The target is a stress-response A/B barrel domain-containing protein from Faecalibaculum.

Target sequence: MTHIVFFELKDPTPENREALVKILQKLNTEDVPMAQSFECGADILGSDRSLDAALVVKLPADQLEAYANDPYHCRIKTEMAPLLQRSMTVDFD

Starting minibinder sequence: YTREEWIEVFRELAEGNSSELWMDFRAAAEEDPEELLAIVESYYEYLKNNADPEEAADGIEMMEILMGYIRAVMANGGKDPVPNA

All structures and binding outcomes here are computed predictions, not measurements.

## Variant 1

Problem: Would E61K/I65A/A72V loosen the grip of the starting binder, our first template?

Solution: Yes, its predicted grip loosens greatly. In the template, E61 forms a salt bridge with target R75, I65 rests on target T78 and E79, and A72 meets target P82. The variant has no reliable pose, so the responsible mutation is unclear.

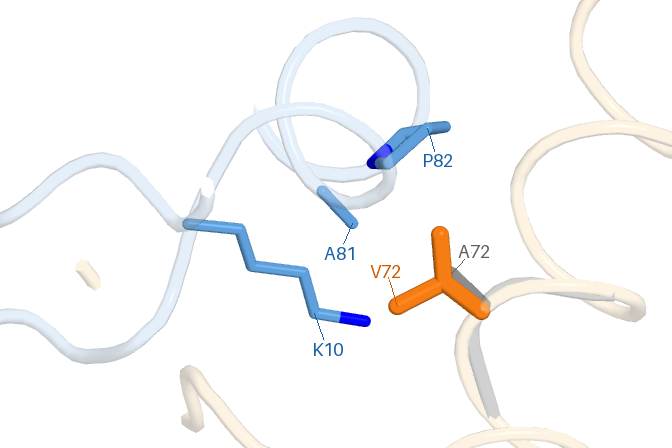
A72V overlaid on the template's pose near target K10, A81 and P82, with the old side chain gray, the new orange and target residues blue. In every panel, a dashed line is a polar contact in that particular model; the discussion ignores those that don't recur across predictions.

## Variant 2

Problem: Is V9I/S18P/R26M better, worse or the same as the template for binding?

Solution: About the same, as modelled. Binder M26 touches target C74 and removes a positive charge near target K77, while binder I9 and P18 make no lasting contact. Backbone bonding to target S87 appears as a hydrogen bond to target P71 disappears, so the changes may cancel. The template stays.

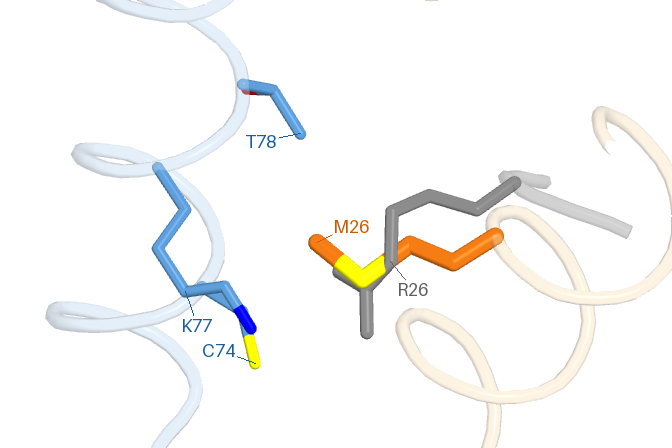
R26M beside target C74, K77 and T78.

## Variant 3

Problem: Rank W22F/R26W/N84D against the template: which binds more strongly?

Solution: The variant is predicted to be stronger. On binder helix 2, F22 gives up target P71 but still covers target C74, R75 and T78. Binder W26 replaces a likely repulsion from target K77 with packing against target C74 and a hydrogen bond to T78. In the binder's tail, D84 settles against target T89. No mutation can be credited alone, and all three enter the template.

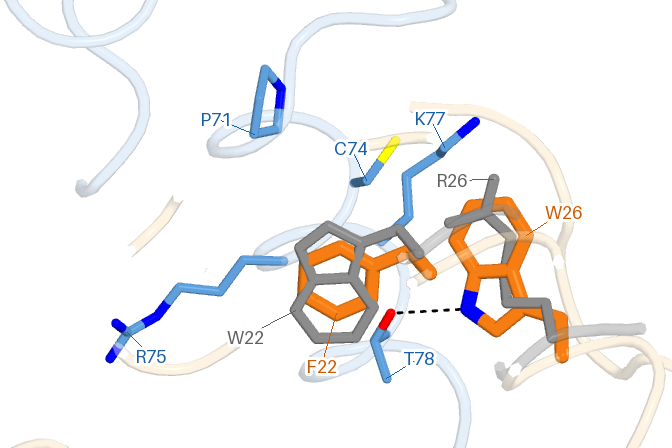
W22F/R26W with target P71, C74, R75, K77 and T78.

## Variant 4

Problem: If W26E were made, would the binder lose grip?

Solution: Yes, a large loss is predicted, leaving no dependable pose. Glutamate removes the ring that lies against target C74 and donates a hydrogen bond to T78. A negative charge near target K77 is apparently no substitute.

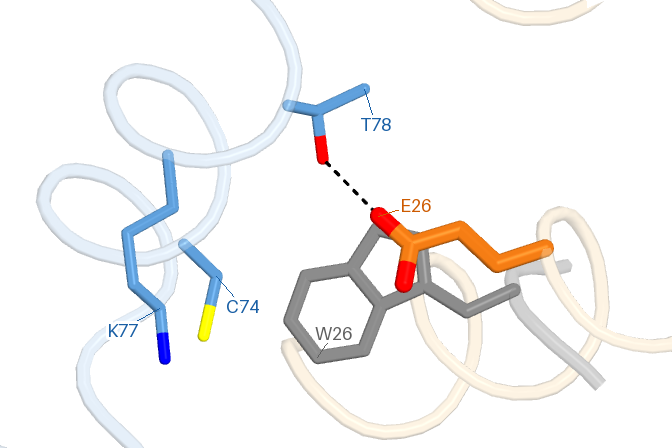
W26E near target C74, K77 and T78.

## Variant 5

Problem: Does I65S bind better than the template, worse or the same?

Solution: Worse, by prediction. On binder helix 4, I65 lies across target R75, T78 and E79, whereas serine only grazes the last two. Despite new contacts elsewhere, the salt bridge to target R75 and packing against P82 disappear. Isoleucine's nonpolar bulk probably helps seat this helix.

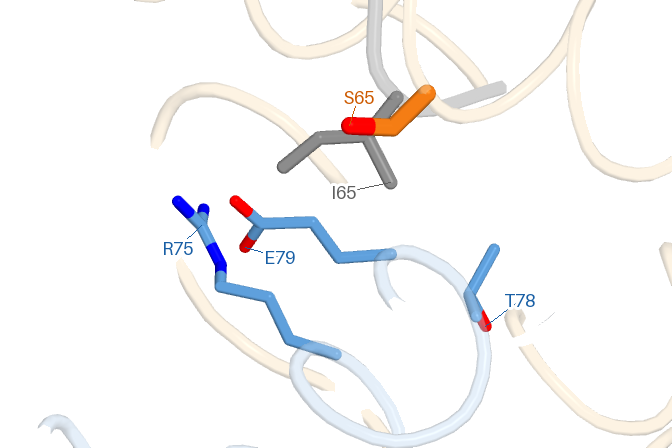
I65S facing target R75, T78 and E79.

## Variant 6

Problem: Which binds more strongly, S19F/E61W/D84E or the template?

Solution: The template has the stronger computed binding. Binder F19 reaches target C74 but forfeits serine's hydrogen bond to the target N69 backbone. Binder W61 touches target K26 but loses the salt bridges to K26 and R75. These polar losses may outweigh the backbone hydrogen bond that binder E84 adds to target S87.

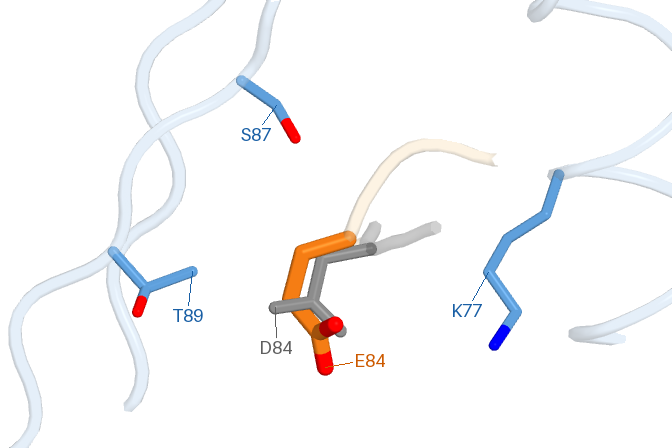
D84E beside target K77, S87 and T89.

## Variant 7

Problem: Would S19D/V82F/A85M weaken the binder's hold?

Solution: Yes, the modelled hold weakens. Binder D19 trades target N69 for a salt bridge with R75, and the larger F82 and M85 in the binder's tail add packing around target L84. However, the pose shifts, separating binder F22 from target C74, and binder E61 and M62 from target R75. The new contacts seem to cost more valuable ones.

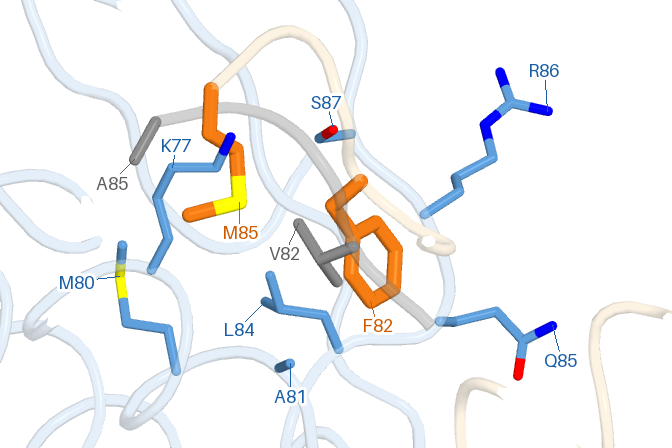
V82F/A85M among target K77, M80, A81, L84, Q85 and R86.

## Variant 8

Problem: Is F22Y better, worse or the same as the template?

Solution: Predicted binding is about the same. Tyrosine keeps the ring against target C74 and R75, though it loses T78. Its hydroxyl brings no evident benefit, and the template retains F22.

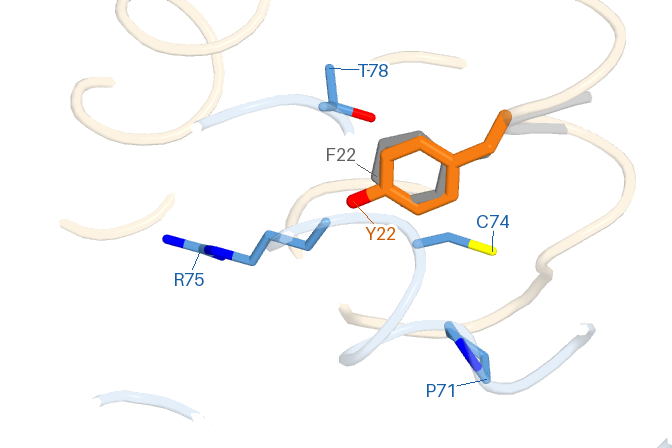
F22Y with target P71, C74, R75 and T78.

## Variant 9

Problem: Rank F22I/Y69E/D84S against the template.

Solution: The template is expected to bind far more strongly, and the variant cannot be placed with confidence. The binder loses the F22 ring on target C74, R75 and T78, the Y69 ring on target T78 and A81, and the aspartate beside target T89. Their separate costs are unresolved.

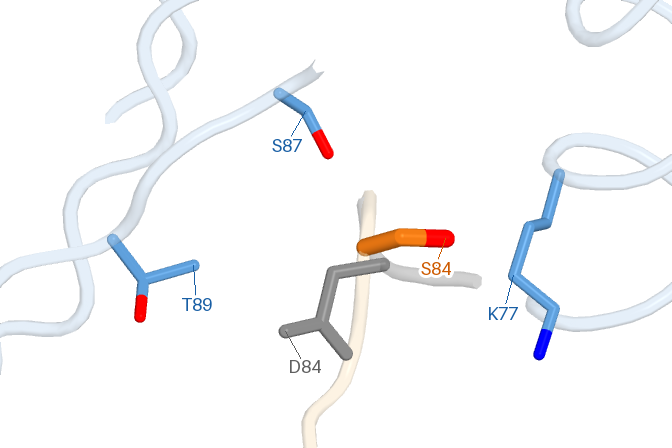
D84S near target K77, S87 and T89.

## Variant 10

Problem: Would the binder lose grip with S19H/W26H/Y69N?

Solution: Yes, its computed grip loosens. Binder H19 and H26 still hydrogen-bond to target N69 and T78, respectively. Yet binder H26 misses target C74, and binder N69 misses target A81, suggesting that hydrogen bonds cannot replace the larger rings' coverage.

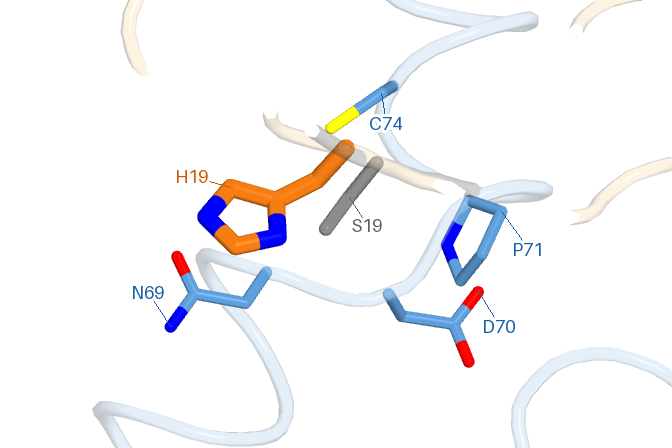
S19H beside target N69, D70, P71 and C74.

## Variant 11

Problem: Does Y1R/F22W/W26K make binding better, worse or the same?

Solution: Worse, as predicted. Binder position 1 stays off the interface, and W22 regains its hydrogen bond to target P71. Binder K26 bonds to target T78 but leaves C74. Losing the W26 ring is a plausible cause, though it is not isolated here.

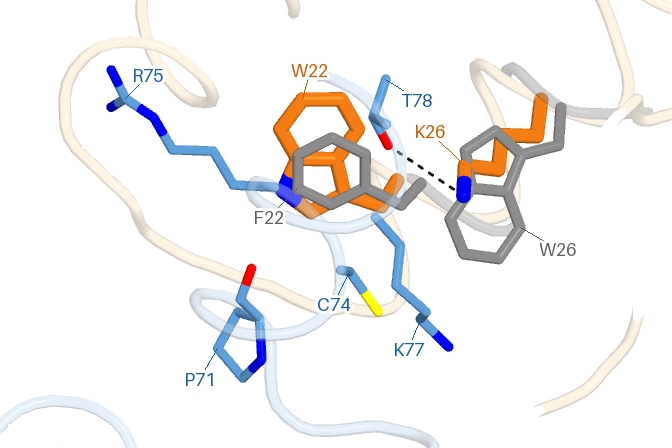
F22W/W26K with target P71, C74, R75, K77 and T78.

## Variant 12

Problem: Which holds the target more strongly, D80A or the template?

Solution: The variant, according to the prediction. Neither side chain at this binder loop position steadily touches the target. Binder M23 gains contact with target N69, but the contacts do not clearly explain the improvement. D80A joins the template.

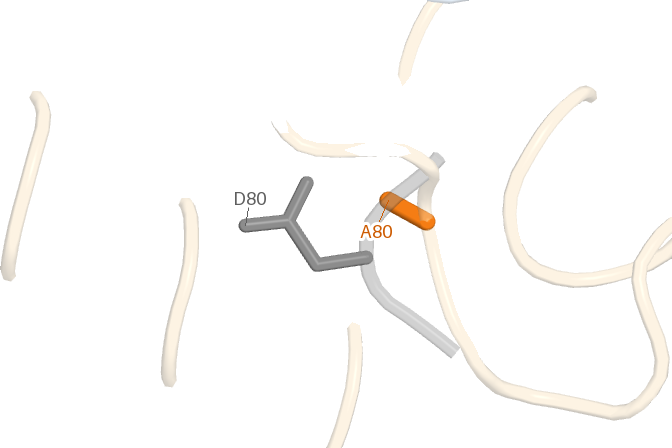
D80A, with no target residue close enough to draw.

## Variant 13

Problem: If Y69H were made, would the grip loosen?

Solution: Yes, it is predicted to loosen. Binder Y69 spans target T78 and A81, while histidine reaches only T78, and binder M23 also leaves target N69. The smaller, more polar ring probably covers this patch less well.

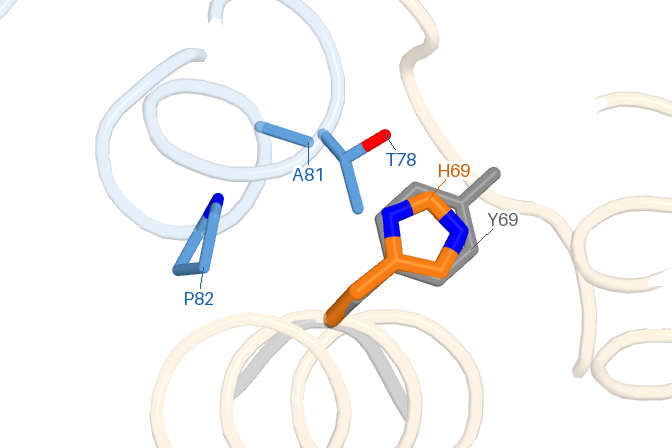
Y69H facing target T78, A81 and P82.

## Variant 14

Problem: Is N17D/Y69K/A85S better, worse or the same for binding?

Solution: Far worse, as computed, with no trustworthy pose. In the template, N17 hydrogen-bonds to target R75, Y69 covers target T78 and A81, and A85 rests on target K77 while its backbone bonds to target H3 and Y67. Given Y69H, losing tyrosine is a reasonable suspect, but the other mutations may contribute.

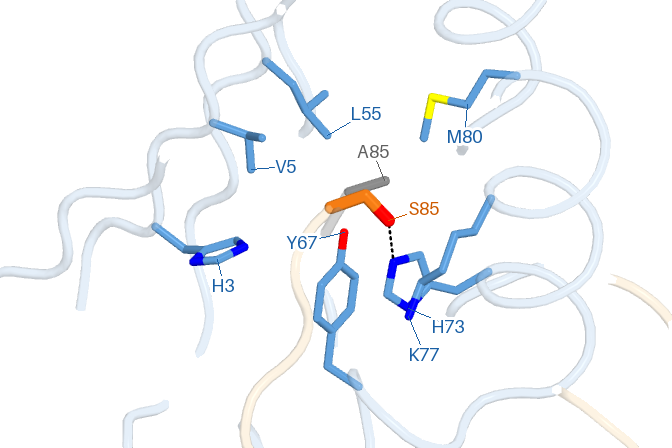
A85S among target H3, Y67, H73, K77 and M80.

## Variant 15

Problem: Rank Y69E alone against the template.

Solution: The template's predicted binding is far stronger, and the variant finds no convincing pose. A carboxylate likely suits the methyl groups of target T78 and A81 much less than a ring does. This mutation could be enough to explain variant 9.

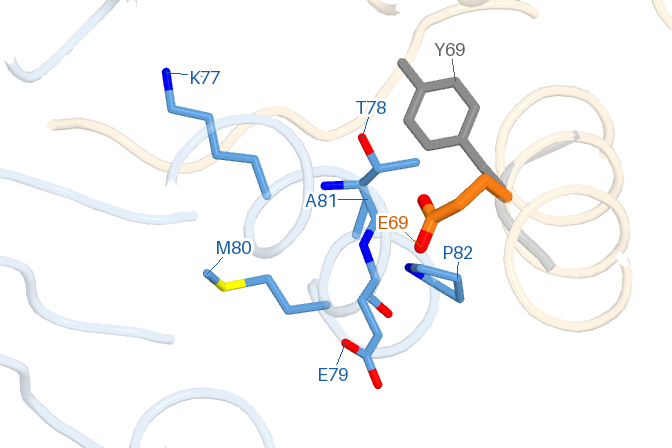
Y69E overlaid on the template's pose near target T78, E79, A81 and P82.

## Variant 16

Problem: Would Y1R/N17K/P83A cost the binder its grip?

Solution: No, its predicted grip tightens. Binder R1 makes no steady contact, K17 gives up a hydrogen bond to target R75, and A83 keeps only target A81 among proline's partners. Meanwhile, binder I65 gains target R75, and binder D84 adds a hydrogen bond to target S87. The tail may settle more favorably, though the contacts leave the cause uncertain. All three mutations enter the template.

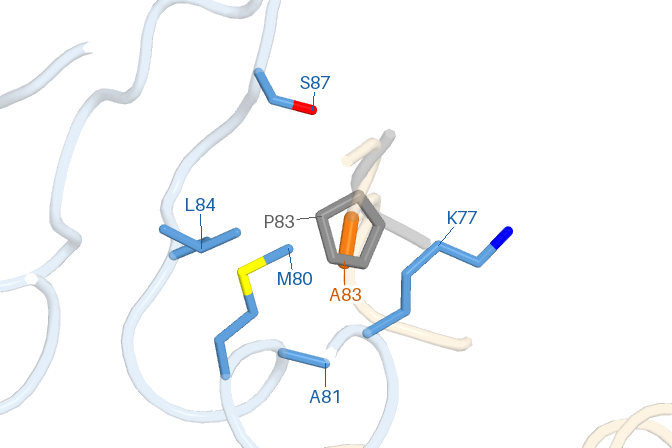
P83A beside target K77, M80, A81, L84 and S87.

## Variant 17

Problem: On this updated template, is I65S better, worse or the same?

Solution: Predicted binding is far worse. Serine again only brushes target T78 and E79, where isoleucine packs against both and R75. The penalty exceeds that in variant 5, for reasons the contacts do not reveal.

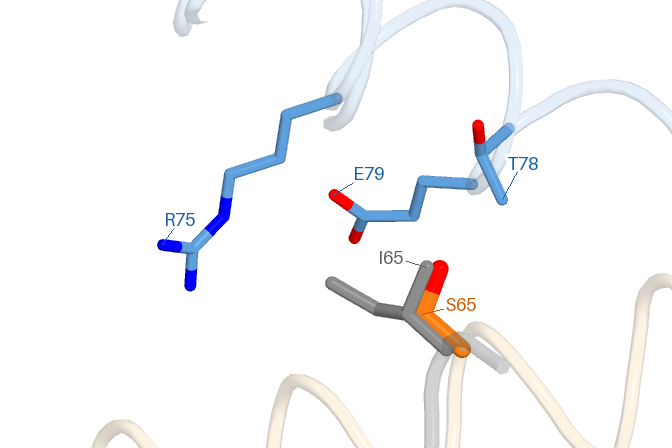
I65S near target R75, T78 and E79.

## Variant 18

Problem: Which binds more strongly, S18Y/I65F/A72Q or the template?

Solution: The template, by a wide predicted margin, and the variant's placement is uncertain. Binder S18 hardly reaches target P71, but binder I65 and A72 sit directly against the target helix, from R75 to P82. Larger side chains may crowd that surface, although none is tested alone.

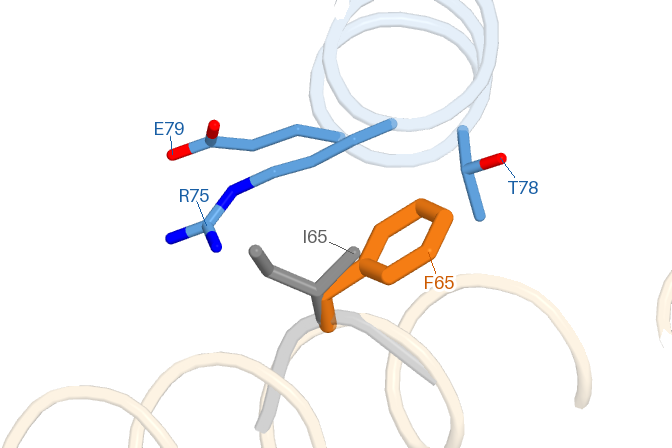
I65F overlaid on the template's pose beside target R75, T78 and E79.

## What the target wants

The best design carries Y1R/N17K/W22F/R26W/D80A/P83A/N84D. It has a confident modelled interface and is predicted to bind far better than the start.

Final sequence: RTREEWIEVFRELAEGKSSELFMDFWAAAEEDPEELLAIVESYYEYLKNNADPEEAADGIEMMEILMGYIRAVMANGGKAPVADA

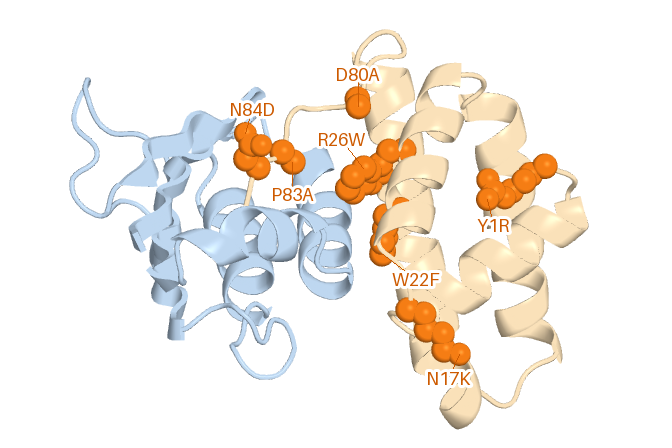
The final complex, with the target pale blue, the binder pale orange and side chains that differ from the start as orange spheres.

The predictions favor a binder that covers the target helix from C74 to P82 with well-fitted, largely nonpolar side chains. On the binder, that means phenylalanine or tyrosine at 22, tryptophan at 26, isoleucine at 65 and tyrosine at 69, each supported by single mutations.

Combined mutations suggest, less firmly, keeping binder A72 small against target P82, binder S19 bonded to target N69, and binder E61 paired with target K26 and R75. The favored tail has compact side chains, with D84 at target S87 and T89 and the A85 backbone bonded to target H3, Y67 and H73.

The predictions disfavor glutamate at binder positions 26 and 69, histidine at 69 and serine at 65. They also caution against added bulk or new contacts that displace the central packing.